Side-chain substitutions in an antibody Fv against a bacterial phosphatase

The target was a bacterial protein-tyrosine-phosphatase: MHLLFLCSQNKRRSLTAEKLFDGQNGHQARSAGTENNARIKLTPGLVGWADIIFCMEKKHVRRLKEKYSDIIADKTVICLNIPDDYSYMDDDLCELFESVVPEYL

The starting Fv had heavy (HC) and light (LC) chains, each numbered sequentially: VH: QVQLQQSGPRLVRPSQTLSLTCAISGDSISSIRIIWNWIRQSPSRGLEWLGYTYFLRSVRNDYAVSVKSRITVNPDTSRNQFTLQLNSVTPEDTALYYCARLQPPYGLQYWGQGTLVTVSS VL: QSALTQPASVSGSPGQSITISCTGTSSDVVKWNHVSWYQQHPDKAPKVLLYYKGKRASGVSSRFSGSKSGNTASLTISGLQAEDQADYHCSSRGDGGTVVFGGGTKLTVL

Predicted structure:
């Protein structure tokens, strides 16, 4: 499956998830940010590429729907409710992703 | 603007079932990684966590050992609320009961208004 | 009953610093970075002050800080003020991700 992880800046949460799941069990993972100054800015191409889109917070789901409603109409969008309180590759953050993301694969 | 509104009786007779409801606004009971708790407070025991419910594909629950044999916490997705049922109450269950929302790692940030439940004949 | 032990009461004068301890008994030391602290005024629900590795909740004064050493987490209140008179509770993550509270500490500002 093609997994797309979204947060605001794509520096910590979504990038951690990409690292954990890319190339695991035949899945490909990518990540992006919803904000203009993100590490990798979300594009229509990335949205179209994804089978499942994992958003960290409700505001990311809202931004995704505002800009890409046509592309995501038939895609699975999951809000993980993971707030911006973790460092990149934080052990507690990794545990959260490993306990939740596989339930949707 | 998450808000938790409690309801339920304030007086319960010994041996009966205590039943309380927590209605949720500004969030969904089925939100992933959001944990919905019941906690009580008494002068003799302080704050005491009782149990929780949350969704991860299906309902997940856990309960404090001290009450595990008597407690049930049930979500109600159609009404966006969750309930506490505590069976076979005694006067020692007299306490101020709270529901609370936990989103790791924040701790328990959102609490209901509290319900003082008295167990007496 | 509680796996977390707090002093029953502490007191201080305005402007002083005070520290409230929260000591685990044995089984949860590795999870101490999940300690949270709550302030509770009379007739009010508890309000989170500190969470996850001592981070302050939104709107909480920098006079409140947390630390941990071994099995003991500590809440420090500097520049004590009259409105700091309240009950203070610590909590931690129990077995299976459950919640455990300390016994609570009554802070009196003299």
């Amino acid at each position: 499956m093609h997994l797309l992880f979204l947060c605001s800046q794509n520096k910590r949460r979504s990038l951690t998830a990409e690292k954990l799941f890319d190339g695991q069990n035949g899945h490909q993972a990518r990540s992006a940010g919803t904000e203009n100054n993100a590490r990798i800015k979300l594009t229509p191409g990335l949205v179209g590429w994804a089978d499942i889109i994992f958003c960290m917070e409700k505001k990311h789901v809202r931004r995704l729907k505002e800009k890409y409603s046509d592309i995501i109409a038939d895609k699975t969008v999951i809000c993980l409710n993971i707030p911006d309180d973790y460092s990149y590759m934080d052990d507690d953050l990794c545990e959260l992703f490993e306990s939740v993301v596989p339930e949707y694969l | 603007q998450v808000q938790l509104q409690q309801s339920g009786p304030r007086l319960v007779r010994p041996s009966q079932t205590l039943s309380l409801t927590c209605a949720i606004s500004g969030d969904s009971i089925s939100s992933i990684r959001i944990i919905w708790n019941w906690i009580r407070q008494s002068p003799s025991r302080g704050l005491e966590w009782l149990g929780y419910t949350y969704f991860l594909r299906s309902v997940r629950n856990d309960y404090a050992v001290s009450v595990k044999s008597r407690i049930t916490v049930n979500p109600d997705t159609s009404r966006n609320q969750f309930t506490l049922q505590l069976n076979s109450v005694t006067p020692e269950d007299t306490a101020l009961y709270y529901c609370a929302r936990l989103q790791p790692p924040y701790g328990l940030q959102y609490w209901g208004q509290g319900t003082l439940v008295t167990v007496s004949s | 009953q509680s796996a977390l032990t707090q002093p029953a009461s502490v007191s201080g004068s305005p402007g002083q610093s005070i520290t409230i301890s929260c000591t685990g008994t044995s089984s949860d030391v590795v999870k101490w970075n999940h300690v949270s602290w709550y302030q509770q005024h009379p007739d009010k629900a508890p309000k989170v002050l500190l969470y996850y590795k001592g981070k302050r909740a939104s709107g909480v004064s920098s006079r409140f800080s947390g630390s941990k050493s071994g099995n003991t987490a500590s809440l420090t209140i500097s520049g004590l003020q009259a409105e700091d008179q309240a009950d203070y509770h610590c909590s931690s993550r129990g077995d299976g991700g459950t919640v455990v509270f300390g016994g609570g500490t009554k802070l009196t500002v003299l």

All structures and binding outcomes described here were computed rather than measured.

The first design, LC His34 to Lys, was predicted to be strongly deleterious. This CDR-L1 histidine had only grazed target Asp92. Lysine might seem a natural partner for that acid, but the design gave no reliable model of the complex, leaving the loss unexplained.

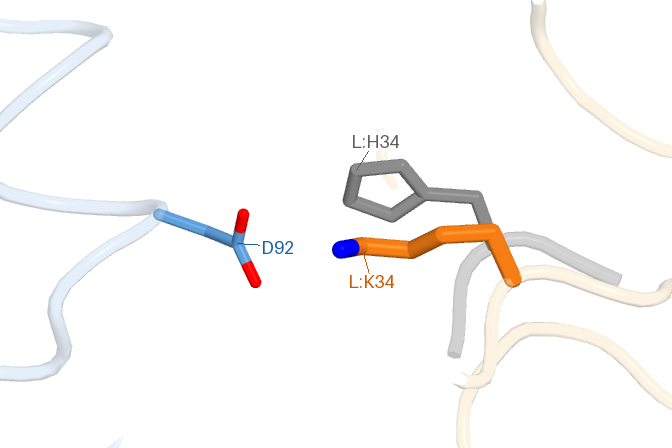
LC His34 (gray) to Lys (orange), laid onto the parent's pose, with target Asp92 (blue). Only one of the repeated predictions is pictured each time, with dashes for its possible hydrogen bonds; the discussion ignores those that don't recur across predictions.

With LC Gly97 to Tyr, computed binding went up sharply, and this design became the parent for further substitutions. Neither residue at this CDR-L3 position kept contact with the target, but HC Arg33 gained a hydrogen bond to the backbone of target Leu80, suggesting an indirect effect.

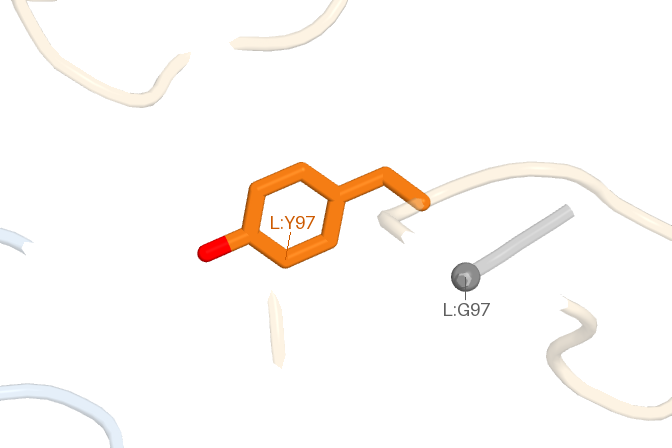
LC Gly97 to Tyr, with no target residue near enough to show.

HC Arg57 to Gly was predicted to be damaging. In CDR-H2, the arginine had hydrogen-bonded to the backbone of target Glu103 and rested against target Tyr104. Glycine kept only a main-chain hydrogen bond to Tyr104, so the side-chain contacts probably mattered.

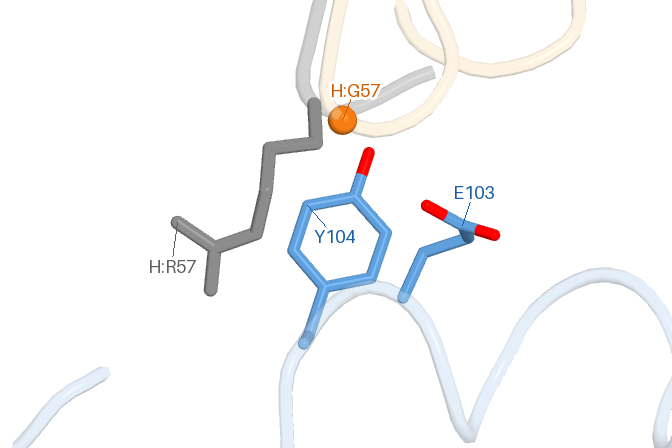
HC Arg57 to Gly, with target Glu103 and Tyr104.

Changing HC Ser31 to Asp sent computed binding down steeply. The CDR-H1 serine had lightly touched target Lys58 and Asn81. The design could not be placed on the target with confidence, so no contacts showed why aspartate fared poorly in this parent.

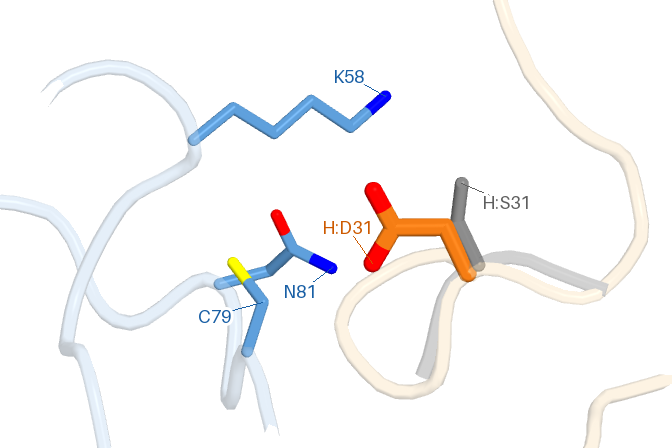
HC Ser31 to Asp, laid onto the parent's pose, with target Lys58, Cys79 and Asn81.

HC Ile34 to Leu together with LC Lys53 to Asn was predicted to be highly deleterious. Isoleucine had packed against target Asn81, which the differently branched leucine scarcely reached, and the neutral asparagine gave up lysine's salt bridge to target Asp90. HC Arg33 and Arg57 also lost hydrogen bonds. Either substitution could have been responsible.

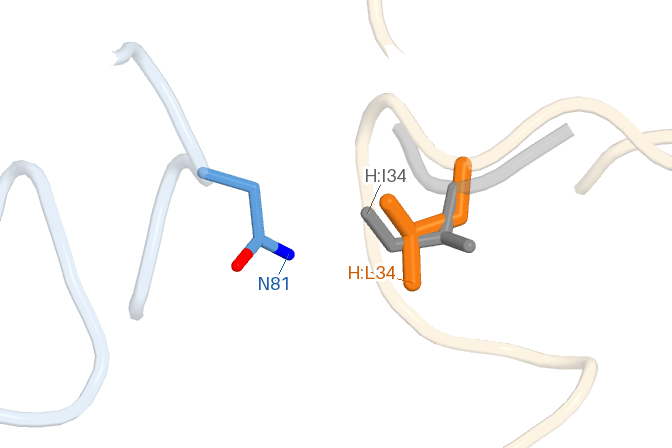
HC Ile34 to Leu, with target Asn81.

The next design paired HC Asp27 to Tyr with HC Gln103 to Val, and computed binding went far down. Aspartate had formed a salt bridge with target Lys58, and glutamine a hydrogen bond to the backbone of target Asn81. Tyrosine lacks the charge and valine the polar side chain for those roles, although no dependable structure emerged to test either explanation.

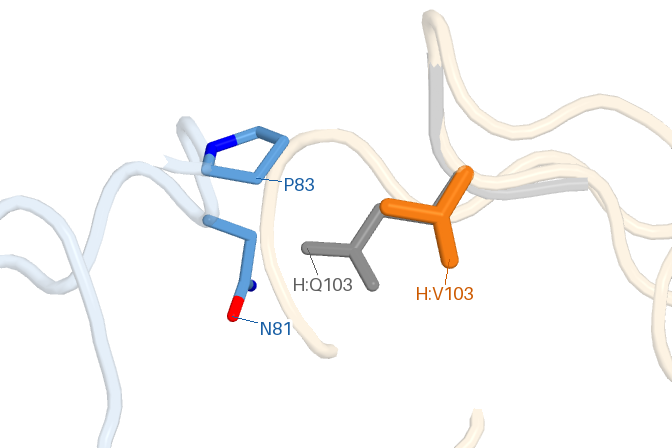
HC Gln103 to Val, laid onto the parent's pose, with target Asn81 and Pro83.

Combining HC Arg57 to Asn with LC His34 to Arg was predicted to be severely damaging. Asparagine kept the hydrogen bond to the backbone of target Glu103, while the main-chain bond to target Tyr104 passed to HC Leu56, which stopped packing against that residue. LC Arg34 brushed target Glu95 instead of Asp92. Both designs with a long cation at LC position 34 thus fared badly, though here its share could not be separated.

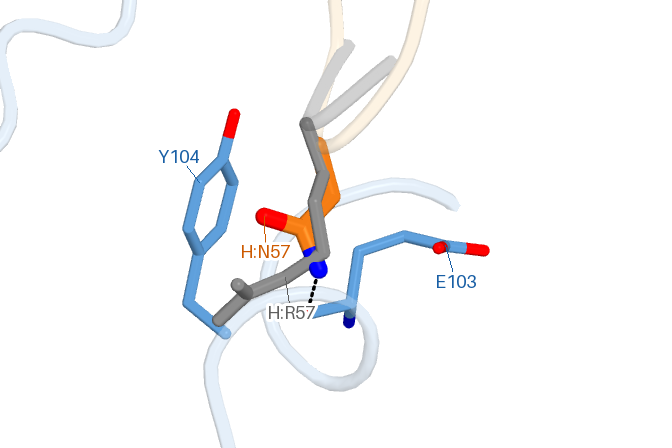
HC Arg57 to Asn, with target Glu103 and Tyr104.

For HC Ile32 to Leu plus HC Leu56 to Arg, computed binding dropped greatly. Ile32 had lain against target Tyr104 and bonded through its backbone to target Asn81, while Leu56 covered target Val100, Glu103 and Tyr104. A charge on this largely nonpolar patch may have been costly, as may the altered branching at position 32, but the modelled complex was too uncertain to tell.

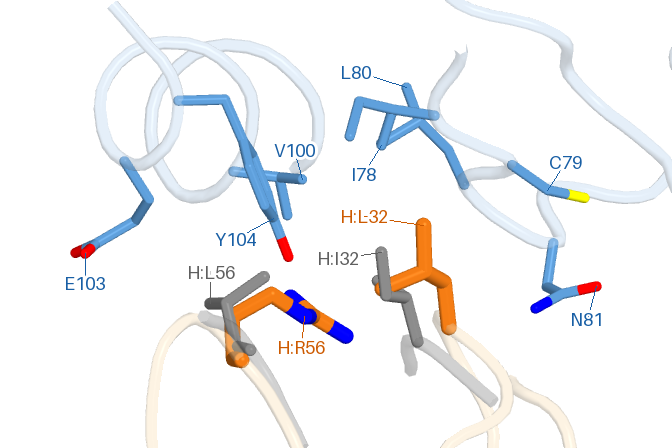
HC Ile32 to Leu and Leu56 to Arg, laid onto the parent's pose, with target residues including Asn81, Val100, Glu103 and Tyr104.

HC Tyr106 to Arg was predicted to be beneficial and was carried forward. The CDR-H3 tyrosine had packed against target Pro83 and hydrogen-bonded to target Asp85. Arginine lay against both and formed a salt bridge with Asp85, probably suiting the site because it combines a long aliphatic stem with a charged tip. HC Gln103 also gained contact with Pro83, although LC Lys55 lost its salt bridge and hydrogen bond to Asp85.

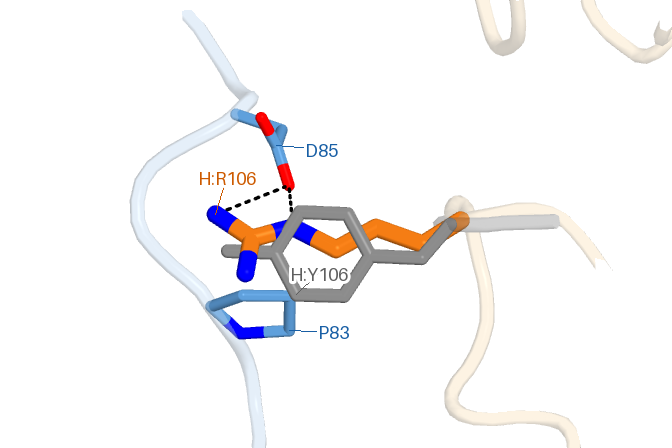
HC Tyr106 to Arg, with target Pro83 and Asp85.

On changing HC Pro104 to Leu, computed binding went down. Proline had made only glancing contact with target Asn81, Pro83 and Tyr86, and leucine still skimmed the latter two. So small a difference explained little, though proline may have helped to shape CDR-H3.

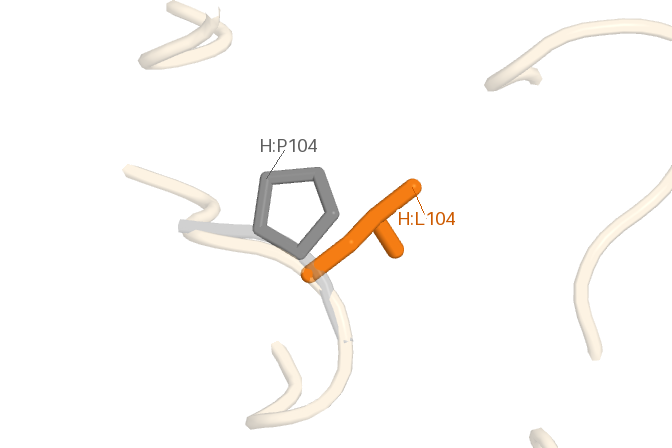
HC Pro104 to Leu, with no target residue near enough to show.

A design carrying HC Arg57 to Val and LC Tyr52 to Ile was predicted to be strongly deleterious. Valine preserved packing but lost the hydrogen bond to the backbone of target Glu103. The CDR-L2 tyrosine had lain across target Asp85, Tyr86 and Asp92 and hydrogen-bonded to Asp90 and Asp92, whereas isoleucine met only Tyr86. Losing a polar aromatic ring amid these acids was a plausible cause, though it was not tested alone.

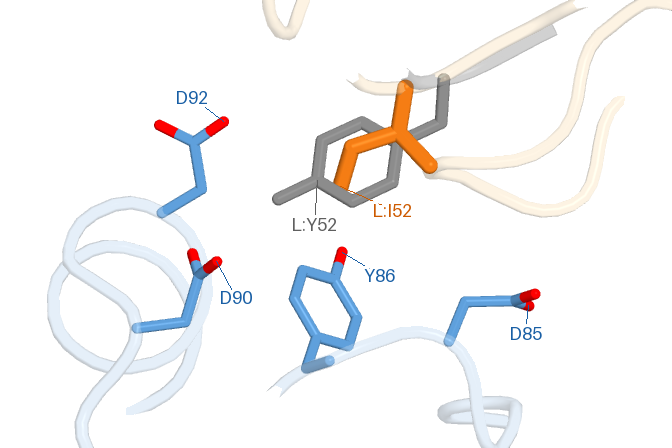
LC Tyr52 to Ile, with target Asp85, Tyr86, Asp90 and Asp92.

HC Pro104 to Ala brought computed binding down sharply. No trustworthy placement of the Fv was obtained. Since proline had hardly touched the target, a change in loop conformation seemed likelier than a lost contact.

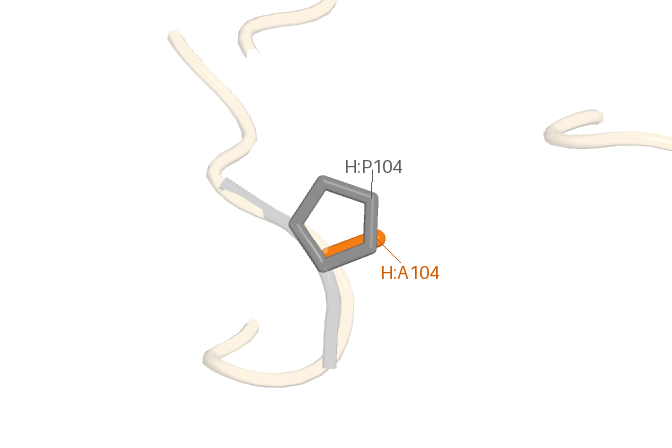
HC Pro104 to Ala, laid onto the parent's pose, with no target residue near enough to show.

Made together, HC Ser31 to Asp and HC Arg33 to Gly were predicted to be advantageous, giving a new parent. Asp31 turned serine's faint contact with target Lys58 into a salt bridge. Glycine surrendered arginine's hydrogen bonds to the backbone of target Leu80 and Asn81 and its packing against target Leu96 and Val100, but HC Ile32 now settled against Leu80. Because Asp31 alone had been predicted to be very damaging in an earlier parent, glycine may have let CDR-H1 adjust to accommodate it. Gly33 was never tested alone, however, and HC Arg106 had arrived in between.

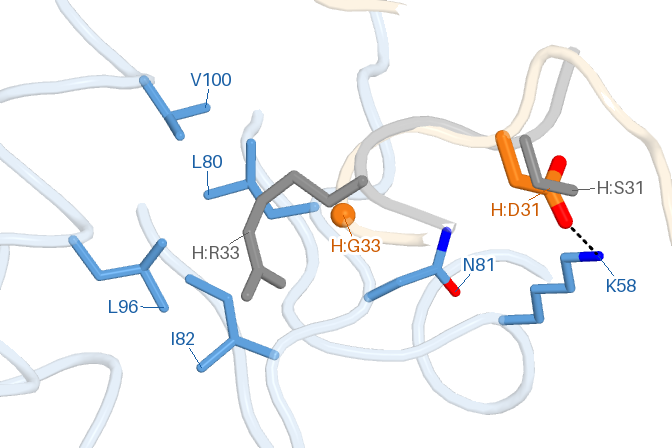
HC Ser31 to Asp and Arg33 to Gly, with target residues including Lys58, Leu80, Asn81, Leu96 and Val100.

HC Ser28 to His was predicted to be neutral and was not retained. Serine had made no lasting contact, and histidine only just reached target Lys58, consistent with a position at the rim of the interface.

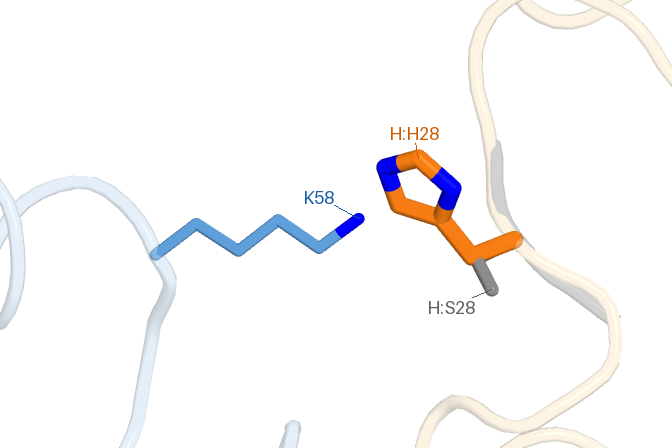
HC Ser28 to His, with target Lys58.

With HC Pro104 to Phe and LC Ala57 to Pro, computed binding stayed about level, and the parent was kept. Phenylalanine, like proline, skimmed target Pro83 and Tyr86, LC position 57 still made no steady contact, and LC Tyr97 gained a hydrogen bond to target Ser99. Proline was therefore dispensable at HC position 104 in this setting, but the contacts did not reveal why leucine and alanine had fared worse.

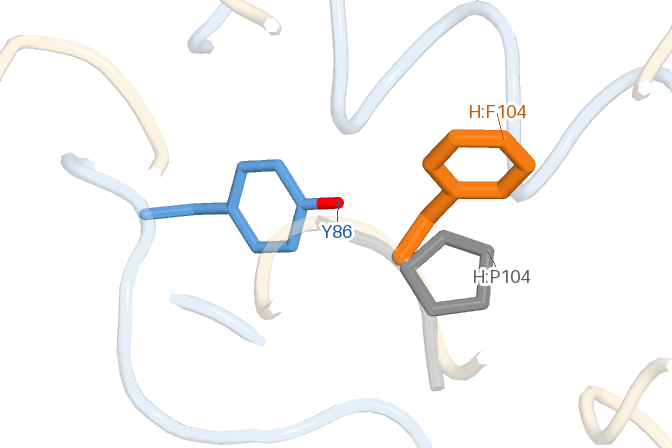
HC Pro104 to Phe, with target Tyr86.

HC Leu56 to Val with LC Tyr51 to Asn was predicted to be tolerated, without displacing the parent. Valine still covered target Val100, Glu103 and Tyr104 and added a main-chain hydrogen bond to Tyr104. Asparagine lost the framework tyrosine's hydrogen bond and packing with target Asp85. Elsewhere, HC Arg60 gained hydrogen bonds to target Ser99 and LC Asn33 lost one to target Asp92, so gains and losses may have cancelled.

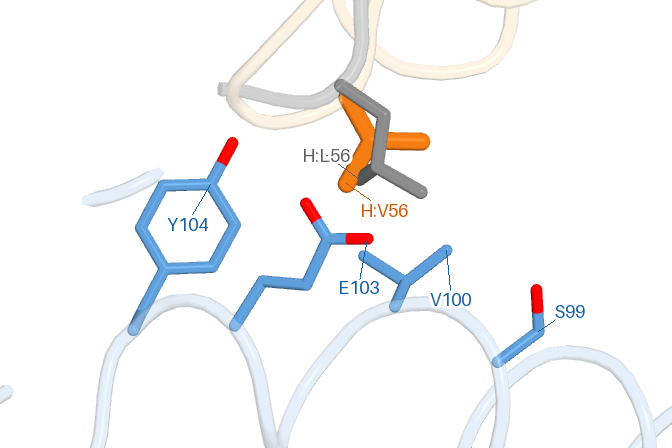
HC Leu56 to Val, with target Ser99, Val100, Glu103 and Tyr104.

The substitution HC Asp31 to Lys was predicted to be severely damaging. The salt bridge to target Lys58 disappeared, and the new lysine found no stable partner. The Fv shifted, breaking the bridge from HC Asp27 as well and drawing HC Ile32 and Leu56 off target Tyr104. Repulsion between the two lysines was a likely cause.

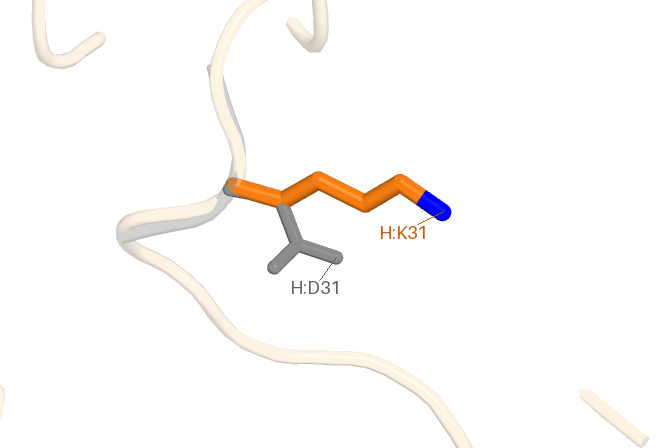
HC Asp31 to Lys, with the parent laid onto the new pose and no target residue near enough to show.

HC Leu56 to Ile left computed binding essentially unchanged and was not adopted. Isoleucine packed against target Val100 and Glu103 but no longer Tyr104. HC Ile32 lost its packing with target Leu80, while LC Arg93 gained a salt bridge to target Glu95. Position 56 appeared to accept aliphatic side chains of several shapes.

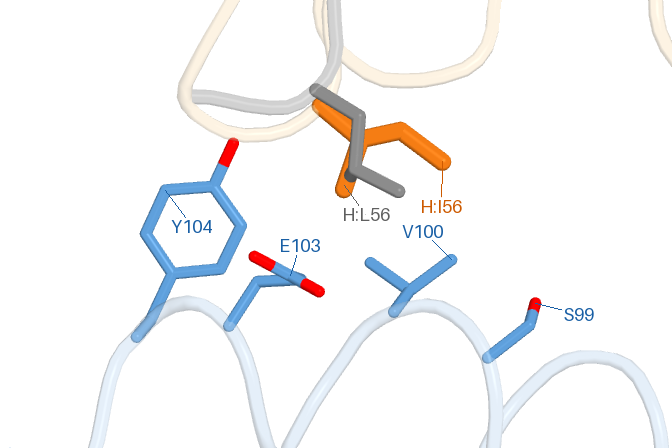
HC Leu56 to Ile, with target Ser99, Val100, Glu103 and Tyr104.

The best design of the series, predicted to bind far better than the start, carried LC Gly97 to Tyr, HC Tyr106 to Arg, HC Ser31 to Asp and HC Arg33 to Gly: VH: QVQLQQSGPRLVRPSQTLSLTCAISGDSISDIGIIWNWIRQSPSRGLEWLGYTYFLRSVRNDYAVSVKSRITVNPDTSRNQFTLQLNSVTPEDTALYYCARLQPPRGLQYWGQGTLVTVSS VL: QSALTQPASVSGSPGQSITISCTGTSSDVVKWNHVSWYQQHPDKAPKVLLYYKGKRASGVSSRFSGSKSGNTASLTISGLQAEDQADYHCSSRGDGYTVVFGGGTKLTVL

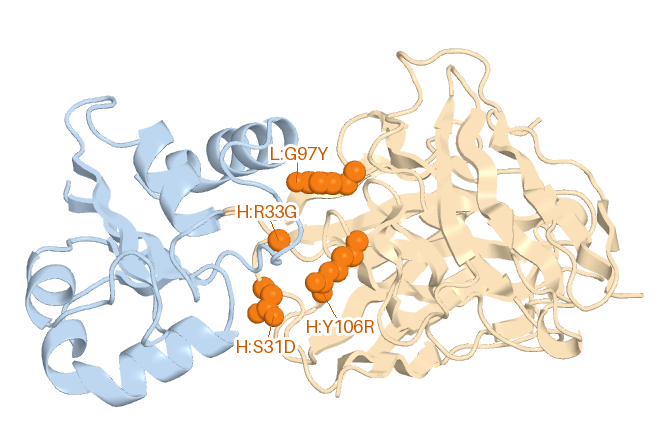
The final complex, with the target pale blue, the Fv pale orange and side chains that differ from the start as orange spheres.

Overall, the predictions favored a binder that matched the target's local charges. Target Lys58 was met by acids at HC positions 27 and 31, the latter favored only in a design that also had HC Gly33. The target's acidic stretch of Asp85, Asp90 and Asp92 was met by cations and hydrogen-bond donors, namely HC Arg106 and LC Asn33, Tyr51, Tyr52 and Lys53. Aliphatic residues at HC positions 32 and 56 suited the patch around target Leu80, Val100 and Tyr104, while HC Arg57 and Gln103 supplied hydrogen bonds to the target's backbone. Tyrosine was strongly favored at LC position 97, apparently indirectly.

The predictions argued against lysine at HC position 31, long cations at LC position 34, glycine at HC position 57, and alanine or leucine at HC position 104. Less certainly, since the substitutions came in pairs, they also disfavored arginine at HC position 56 and the removal of polar contacts from HC Asp27 and Gln103 or LC Tyr52 and Lys53.